# Design review: an antibody Fv against toxin HicA

Target, toxin HicA from Eubacteriales: MSTFIKFLLRLCRGPISNDISFDDMSRFLKSIGCSMRKKSGGSHRHFKHPDYEKTITLMENTAIRRYQINDVRELLEHLDMCPEEEE

Starting Fv, numbered sequentially along each chain: VH: EVQLVESGGGLVQPGGSLRLSCAASGFDLRFYTMHWVRQAPGKGLEWVASILVIIDVPYYADSVKGRFTISADTSKNTAYLQMNSLRAEDTAVYYCARIERNPYVPGERALGYWGQGTLVTVSS VL: DIQMTQSPSSLSASVGDRVTITCRASQSIDDDLAWYQQKPGKAPKLLIYSASTLQSGVPSRFSGSRSGTDFTLTISSLQPEDFATYYCQQYYRKPFTFGQGTKVEIK

Structure prediction before any mutation:
């Protein structure tokens, strides 16, 4: 099982943790079709997917917070990228 | 514009094999769930298989499990249905389909885009 | 497996008539129901998804509704181009199952 697939499955159903880095999440979001935009003067980074109306906002150089993991999980469910649960 | 073009149908004897192709254009196949749906002559629609392409996870109807294999080649932007051990009851028009996406409606898995179908006839 | 029971299997109607087609799920499927229109020799066309959301480009005379596990497709004023076969489909859980279809014929 590839590192990408493990990361995706963790985001879909795994426990919410504080060990996901900005760099890892940024790479993942870009790999599923998001583009990143940077507002001038700050640590905010905005990720937009063409098939999702909401913007995912992360903070560069900080650990990804619980609510941001939930925001990404909502994106994945919206895109139908999480496998169907057994039972 | 989104387009799906099926190919590979034809006449085959019982026990034979065929490989159907679904060439996609206008979108990146990797980011979508793709489906095969069939329709026997004069009958209704039957879901056959789907694949969550980004993680290569297939799902099958019980009637085809063990005989059919759904796959995708993202470098060719093409989905496939390998059909083995074909039976007369597999005779149908086979459609490939892609899920609909709407930025404002969450969790959409309805089949918004369909090819025109390819006929498979299994007959002695 | 979730079974979709569609009724009637066929109906005859005139242009301008109000037409209703029903589909019943054998268990709860939330709003994960689609309606498709199919004309002879053509692929199905998505009309409605999420039980009541109109697909882009579909005329407003089409509508969908839900009451529990009962789903209804309504055509408020039937047009000549609406003579076709209609299918419901649940996409709540695999296998995604279709109703058996309703053929709408000219009277």
């Amino acid at each position: 099982m590839s590192t990408f697939i493990k990361f995706l499955l963790r985001l879909c159903r795994g426990p919410i943790s504080n060990d996901i880095s900005f760099d890892d999440m940024s790479r993942f979001l870009k790999s599923i079709g998001c583009s990143m935009r940077k507002k001038s003067g700050g640590s905010h980074r905005h990720f937009k997917h063409p098939d999702y109306e909401k913007t995912i906002t992360l903070m560069e150089n900080t650990a990804i917070r619980r609510y941001q993991i939930n925001d990404v999980r909502e994106l994945l469910e919206h895109l139908d990228m999480c496998p169907e649960e057994e039972e | 514009e989104v387009q799906l073009v099926e190919s590979g149908g034809g006449l085959v004897q019982p026990g034979g094999s065929l490989r159907l192709s679904c060439a996609a254009s206008g979108f990146d196949l990797r980011f979508y769930t793709m489906h095969w749906v069939r329709q026997a002559p004069g009958k209704g629609l039957e879901w056959v298989a789907s694949i969550l392409v980004i993680i290569d996870v297939p799902y099958y109807a019980d009637s085809v499990k063990g005989r059919f294999t759904i796959s995708a080649d993202t470098s060719k932007n093409t989905a496939y249905l390998q059909m083995n051990s074909l039976r007369a009851e597999d005779t149908a028009v086979y459609y490939c389909a892609r899920i609909e996406r709407n930025p404002y409606v969450p969790g959409e898995r309805a089949l918004g885009y369909w090819g025109q179908g390819t006929l498979v006839t299994v007959s002695s | 497996d979730i079974q979709m029971t569609q009724s009637p299997s066929s109906l005859s109607a005139s242009v301008g008539d109000r037409v209703t087609i029903t589909c019943r799920a054998s268990q709860s499927i939330d709003d994960d129901l689609a309606w498709y229109q199919q004309k002879p020799g053509k692929a199905p066309k998505l009309l409605i998804y999420s039980a009541s959301t109109l697909q882009s480009g579909v005329p407003s005379r089409f509508s969908g509704s839900r009451s529990g596990t009962d789903f209804t497709l309504t055509i408020s004023s039937l047009q000549p181009e609406d003579f076709a076969t209609y299918y419901c489909q649940q996409y709540y859980r695999k296998p995604f199952t279709f109703g058996q279809g309703t053929k709408v014929e000219i009277k």

All structures here were computed rather than measured, so every effect on binding is a prediction.

## The heavy loops and the light-chain edge

The verdict on the first step, heavy I55L/P103Y, was sharply reduced predicted binding relative to the start. Heavy I55, in CDR-H2, had rested against target I5, L8 and P83. Heavy P103, in CDR-H3, had lain against target D51 and Y52 and shared a backbone hydrogen bond with E53. The variant could not be placed reliably, and neither mutation could be blamed alone. The start remained the working design.

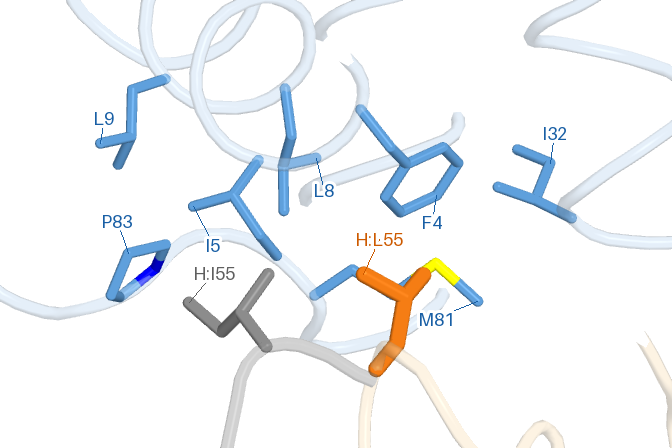
Heavy I55L near target I5, L8 and P83, with the old side chain gray, the new one orange and target residues blue. Throughout, dashed lines are the polar contacts of just the one model drawn; the text follows the consensus of the predictions, so the two can differ.

As long as light K94H was included, the binder was expected to fall far short of the working design. This CDR-L3 lysine had leaned on target E84 and hydrogen-bonded to it through its own backbone. Histidine gave no dependable complex, perhaps because a shorter, mostly neutral ring is a poor partner for glutamate.

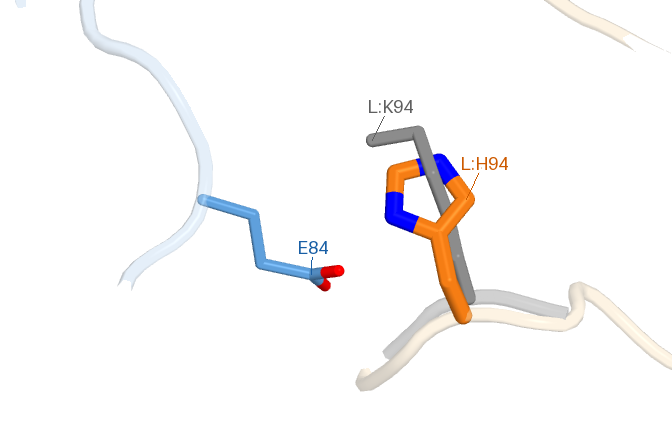
Light K94H, overlaid on the earlier pose beside target E84.

Carrying heavy I54W/P106Q, the binder formed a much weaker modelled interaction than the working design did. Heavy I54 had nestled among the hydrophobic target residues F4, I32 and M81, whereas heavy P106 had only grazed target H78. Crowding by tryptophan was plausible, but the variant's placement was uncertain and the mutations were not separated.

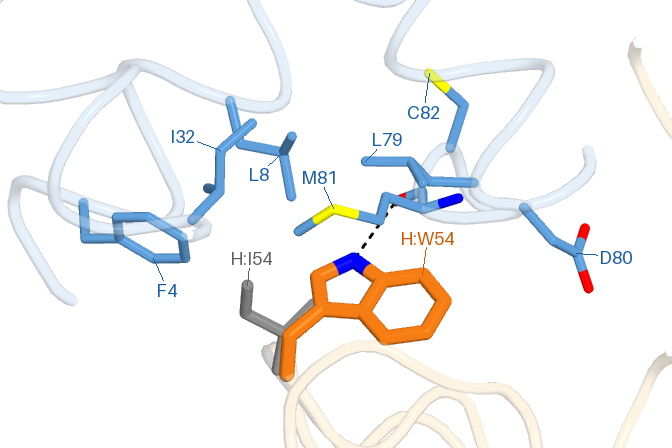
Heavy I54W among target F4, I32 and M81.

## CDR-H2 and target P83

The next step examined heavy V57F, and predicted binding was enhanced. The valine had made no lasting contact with the target, while phenylalanine reached target P83. Aromatic faces sit well against proline rings, which probably explained the gain. Heavy V57F joined the working design.

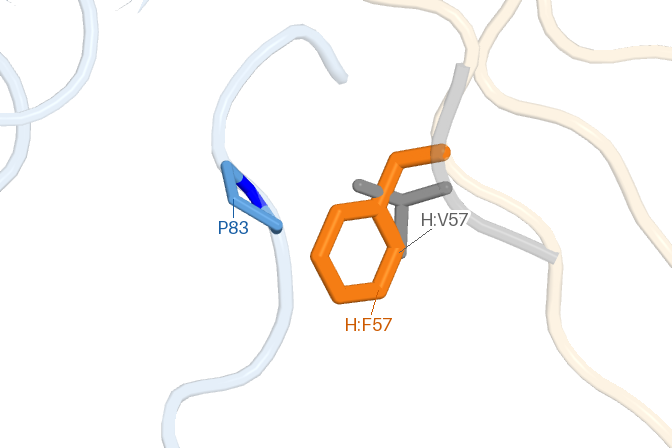
Heavy V57F beside target P83.

The predicted outcome for heavy R30S/L52N, against the updated working design, was a large loss. Heavy R30, in CDR-H1, had merely brushed target S31, but heavy L52 had pressed against target M81 and P83. No convincing bound arrangement emerged. A polar asparagine on that nonpolar surface seemed the likelier cause, though the pairing left this unproven.

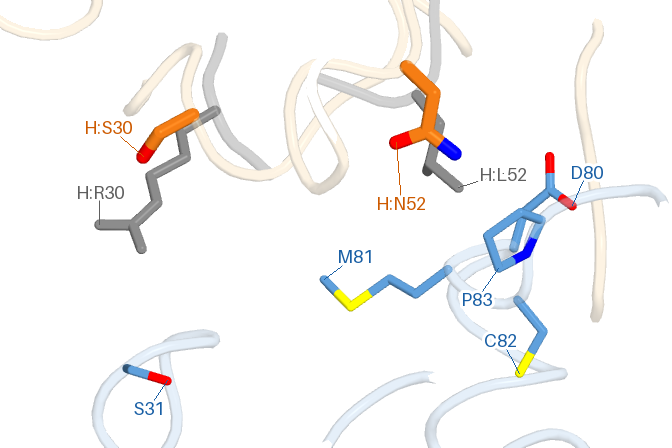
Heavy R30S/L52N with target S31, M81 and P83.

## The CDR3 loops and the acidic target loops

What heavy P103Y did, basically, was cut predicted binding severely. In the working design, the proline had fitted against target D51, Y52 and E53, with a main-chain hydrogen bond to E53. Tyrosine left the binding geometry unresolved. It is bulkier and frees a backbone that proline restrains, so it may have disturbed the loop's fit.

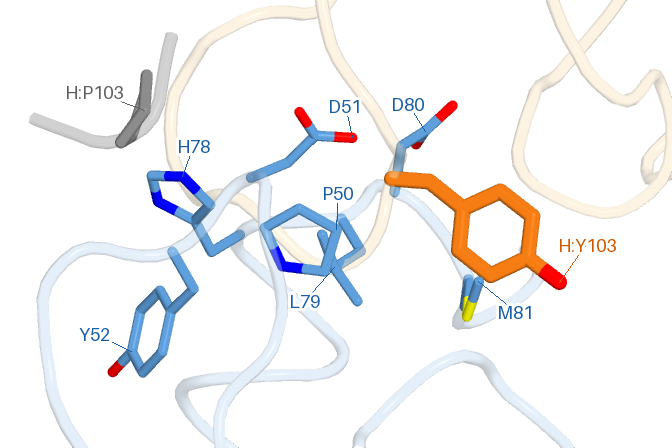
Heavy P103Y, overlaid on the earlier pose near target D51, Y52 and H78.

For heavy R30H/N102H, the computed verdict was essentially unchanged binding. Heavy position 30 gave up only its glancing touch on target S31, and heavy H102 kept the backbone hydrogen bond that asparagine had made to target H78. A bond made by the main chain can survive a change of side chain, which may explain the tolerance. The pair was not carried forward.

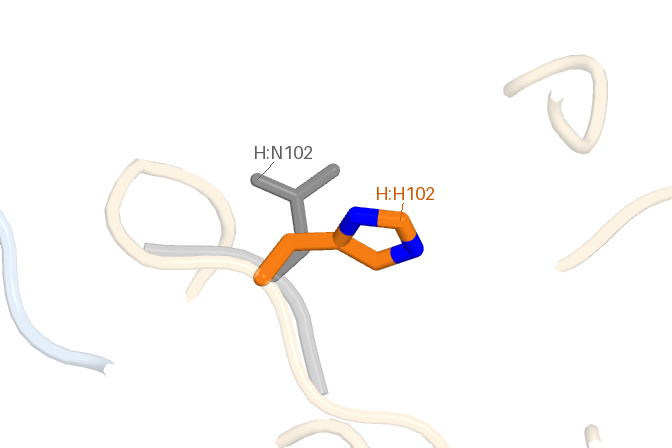
Heavy N102H, with no target residue near enough to draw.

With heavy P103T/light R93T included, the binder was predicted to underperform the working design badly. Heavy T103 still met target D51 and Y52, kept the backbone bond to E53 and added one to H78, but no longer packed against E53. Light position 93 skimmed target E84 before and after, yet neighbouring light K94 lost both its packing and its hydrogen bond there. Either loop could have been responsible.

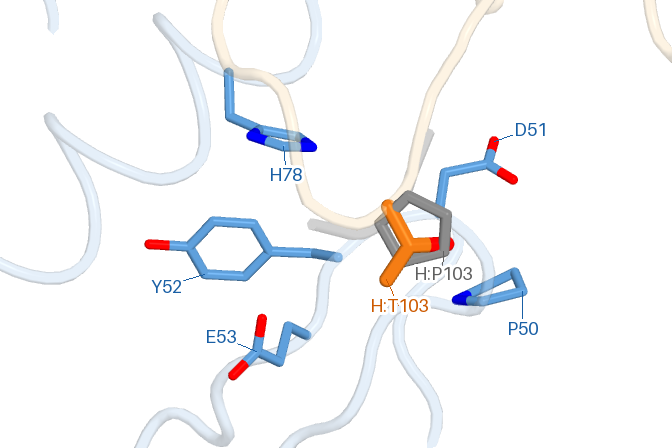
Heavy P103T with target D51, Y52, E53 and H78.

Carrying light K94H, now alongside heavy F57, the binder again made a far weaker predicted interaction than the working design. In this background the lysine had formed a salt bridge with target E84, besides its packing and backbone bond. Histidine once more gave no trustworthy placement, consistent with a need for lysine's reach and charge.

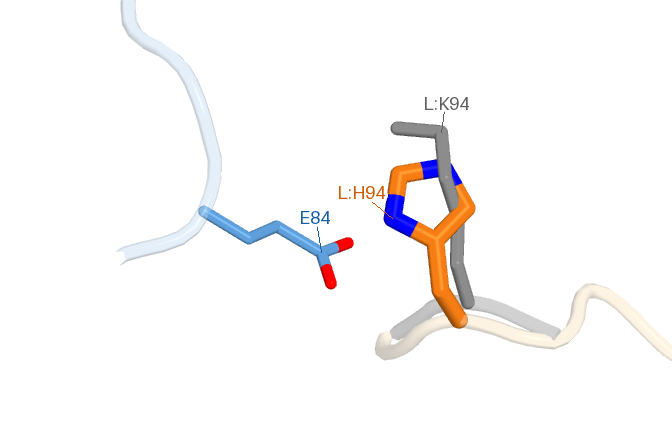
Light K94H, superimposed on the earlier pose next to target E84.

Heavy R101Y was examined next, and modelled binding was greatly diminished. This CDR-H3 arginine had lain along target D51 and L79, forming a salt bridge with the former and a hydrogen bond to the backbone of the latter. The variant had no well-defined complex, probably in part because tyrosine cannot supply the charge.

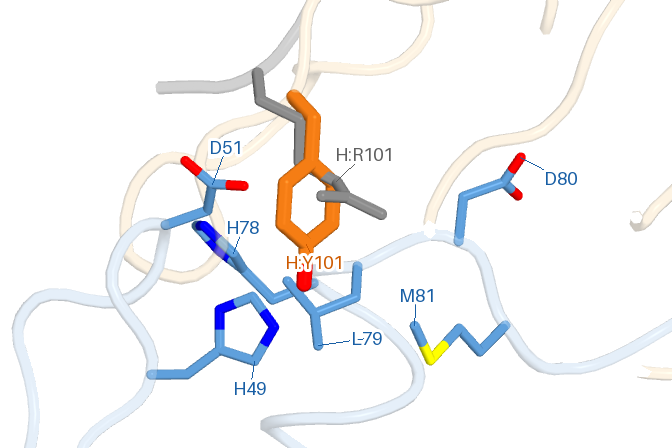
Heavy R101Y, overlaid on the earlier pose near target H49, D51 and L79.

## Heavy-chain contacts along target L79 to E84

For heavy L52W, the computed outcome relative to the working design was a steep loss. Leucine had fitted against target M81 and P83, while tryptophan yielded no credible docked arrangement. Both are hydrophobic, so the likely difficulty was the size and shape of the indole ring.

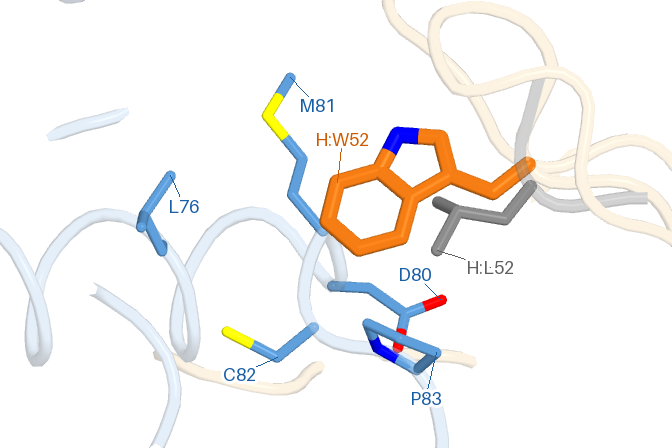
Heavy L52W, overlaid on the earlier pose by target M81, C82 and P83.

In essence, heavy R101W lowered predicted binding drastically. It removed the side chain that had paired with target D51 and bonded to the L79 backbone, and no replacement contacts could be assigned. Together with the tyrosine result, this suggested that aromatic bulk could not stand in for a flexible, positively charged group.

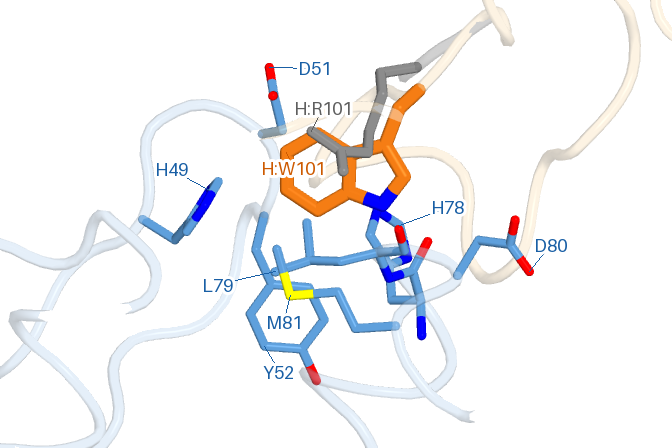
Heavy R101W, superimposed on the earlier pose near target D51, Y52 and L79.

The verdict on heavy Y59H was much poorer predicted binding. This CDR-H2 tyrosine had contacted target P83 and hydrogen-bonded to the backbone of E84. Histidine may have been too short to do both, although the modelled complex was too uncertain to show it.

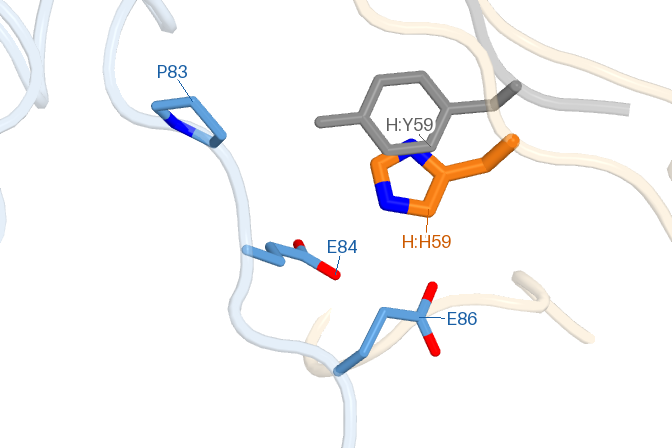
Heavy Y59H with target P83, E84 and E86.

As long as it bore heavy I54V/P103F, the binder was expected to trail the working design widely. Heavy I54 had been touching target F4 in that design, and heavy P103 had held target D51 through E53. The variant found no clear binding mode. Phenylalanine echoed the earlier tyrosine at heavy 103, but shortening heavy I54 could also have contributed.

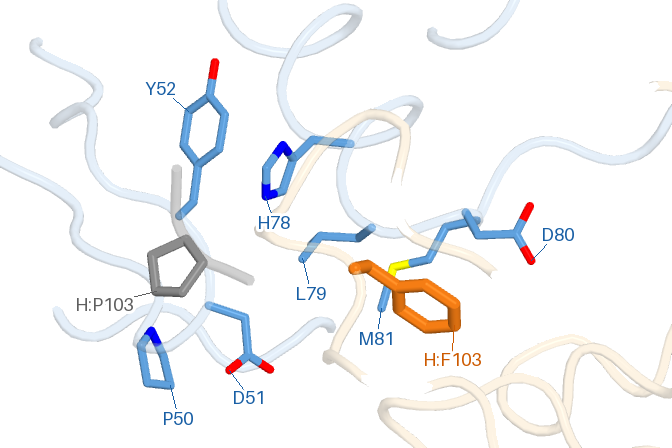
Heavy P103F, overlaid on the earlier pose near target P50, D51 and Y52.

Carrying heavy I99H, the binder had a modelled interaction far weaker than that of the working design. This CDR-H3 isoleucine had made only marginal contact with target L79 and D80, and the variant could not be positioned with confidence. The contacts did not explain so large a loss.

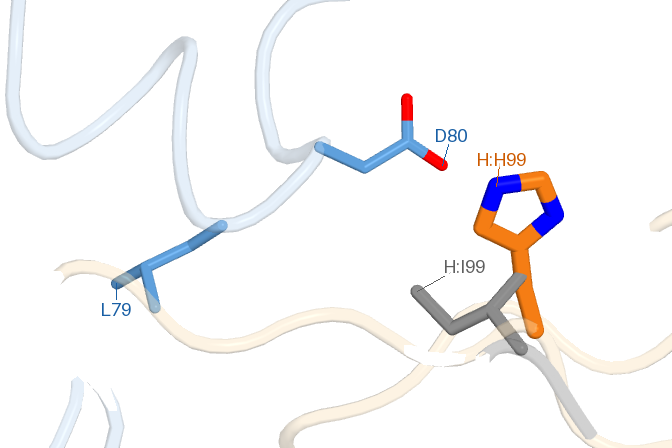
Heavy I99H, overlaid on the earlier pose beside target L79 and D80.

This step examined heavy L52I, and predicted binding was greatly enhanced. Leucine had contacted target M81 and P83, whereas isoleucine kept only M81. Elsewhere, heavy Y32 lost its hydrogen bond to target D51, and heavy P103 its packing against target E53. These changes did not account for the gain. Isoleucine keeps leucine's size and nonpolar character, unlike asparagine or tryptophan, and its branch nearer the backbone may have suited the site. Heavy L52I entered the working design.

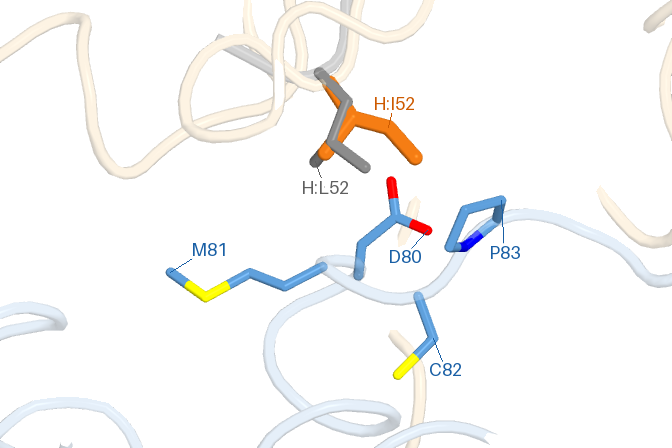
Heavy L52I with target D80, M81, C82 and P83.

## CDR-H1 and the light-chain edge

The predicted outcome for heavy F31L/light Y92K, compared with that working design, was a gain. Heavy F31 had spanned target I32, G33 and M81, while the smaller leucine rested on I32 alone. Next door, heavy R30 gained a hydrogen bond to the backbone of target S31. Light position 92 stayed at the fringe of target E84. CDR-H1 may have settled more favorably, or lysine may have complemented the nearby negative charge, but neither mutation was tested alone. Both were kept.

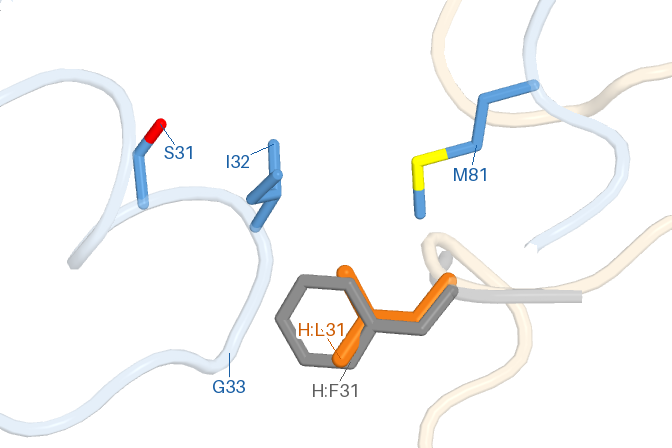
Heavy F31L near target S31, I32, G33 and M81.

## The whole interface

The best design combined heavy F31L/L52I/V57F with light Y92K and was predicted to bind far better than the start, with a confidently modelled interface.

Its sequence: VH: EVQLVESGGGLVQPGGSLRLSCAASGFDLRLYTMHWVRQAPGKGLEWVASIIVIIDFPYYADSVKGRFTISADTSKNTAYLQMNSLRAEDTAVYYCARIERNPYVPGERALGYWGQGTLVTVSS VL: DIQMTQSPSSLSASVGDRVTITCRASQSIDDDLAWYQQKPGKAPKLLIYSASTLQSGVPSRFSGSRSGTDFTLTISSLQPEDFATYYCQQYKRKPFTFGQGTKVEIK

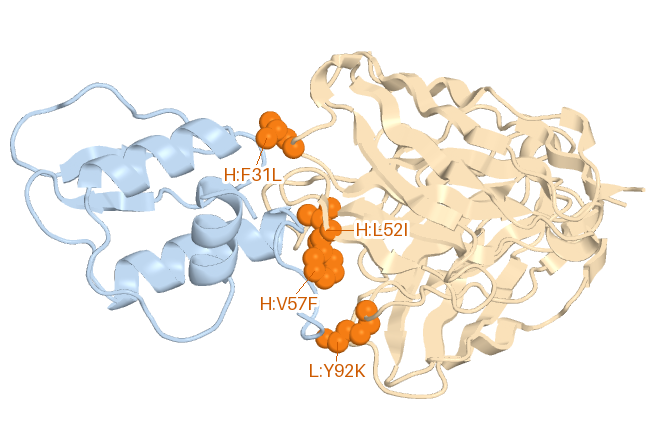
The final complex, with the target pale blue, the binder pale orange and side chains that differ from the start as orange spheres.

On HicA's hydrophobic surface, the predictions favored medium-sized aliphatic side chains. Isoleucines at heavy 52, 54 and 55 together covered target F4, I5, L8, I32, M81 and P83. Aromatic rings suited the flank, with heavy F57 and Y59 against target P83 and the tyrosine also bonding to the E84 backbone. Heavy L31 and light K92 were supported only as a pair.

On the acidic loops, the predictions favored long, positive side chains: heavy R101 at target D51 and light K94 at target E84. They also favored proline at heavy 103, beside target D51 through E53. Heavy T33 and R109 engaged target D80 but were never varied.

The predictions argued against tryptophan at heavy 52, aromatic replacements at heavy 101 or 103, and histidine at heavy 59, heavy 99 or light 94. The individual mutations they favored either reshaped a hydrophobic side chain without enlarging it or extended an unengaged one to reach the target.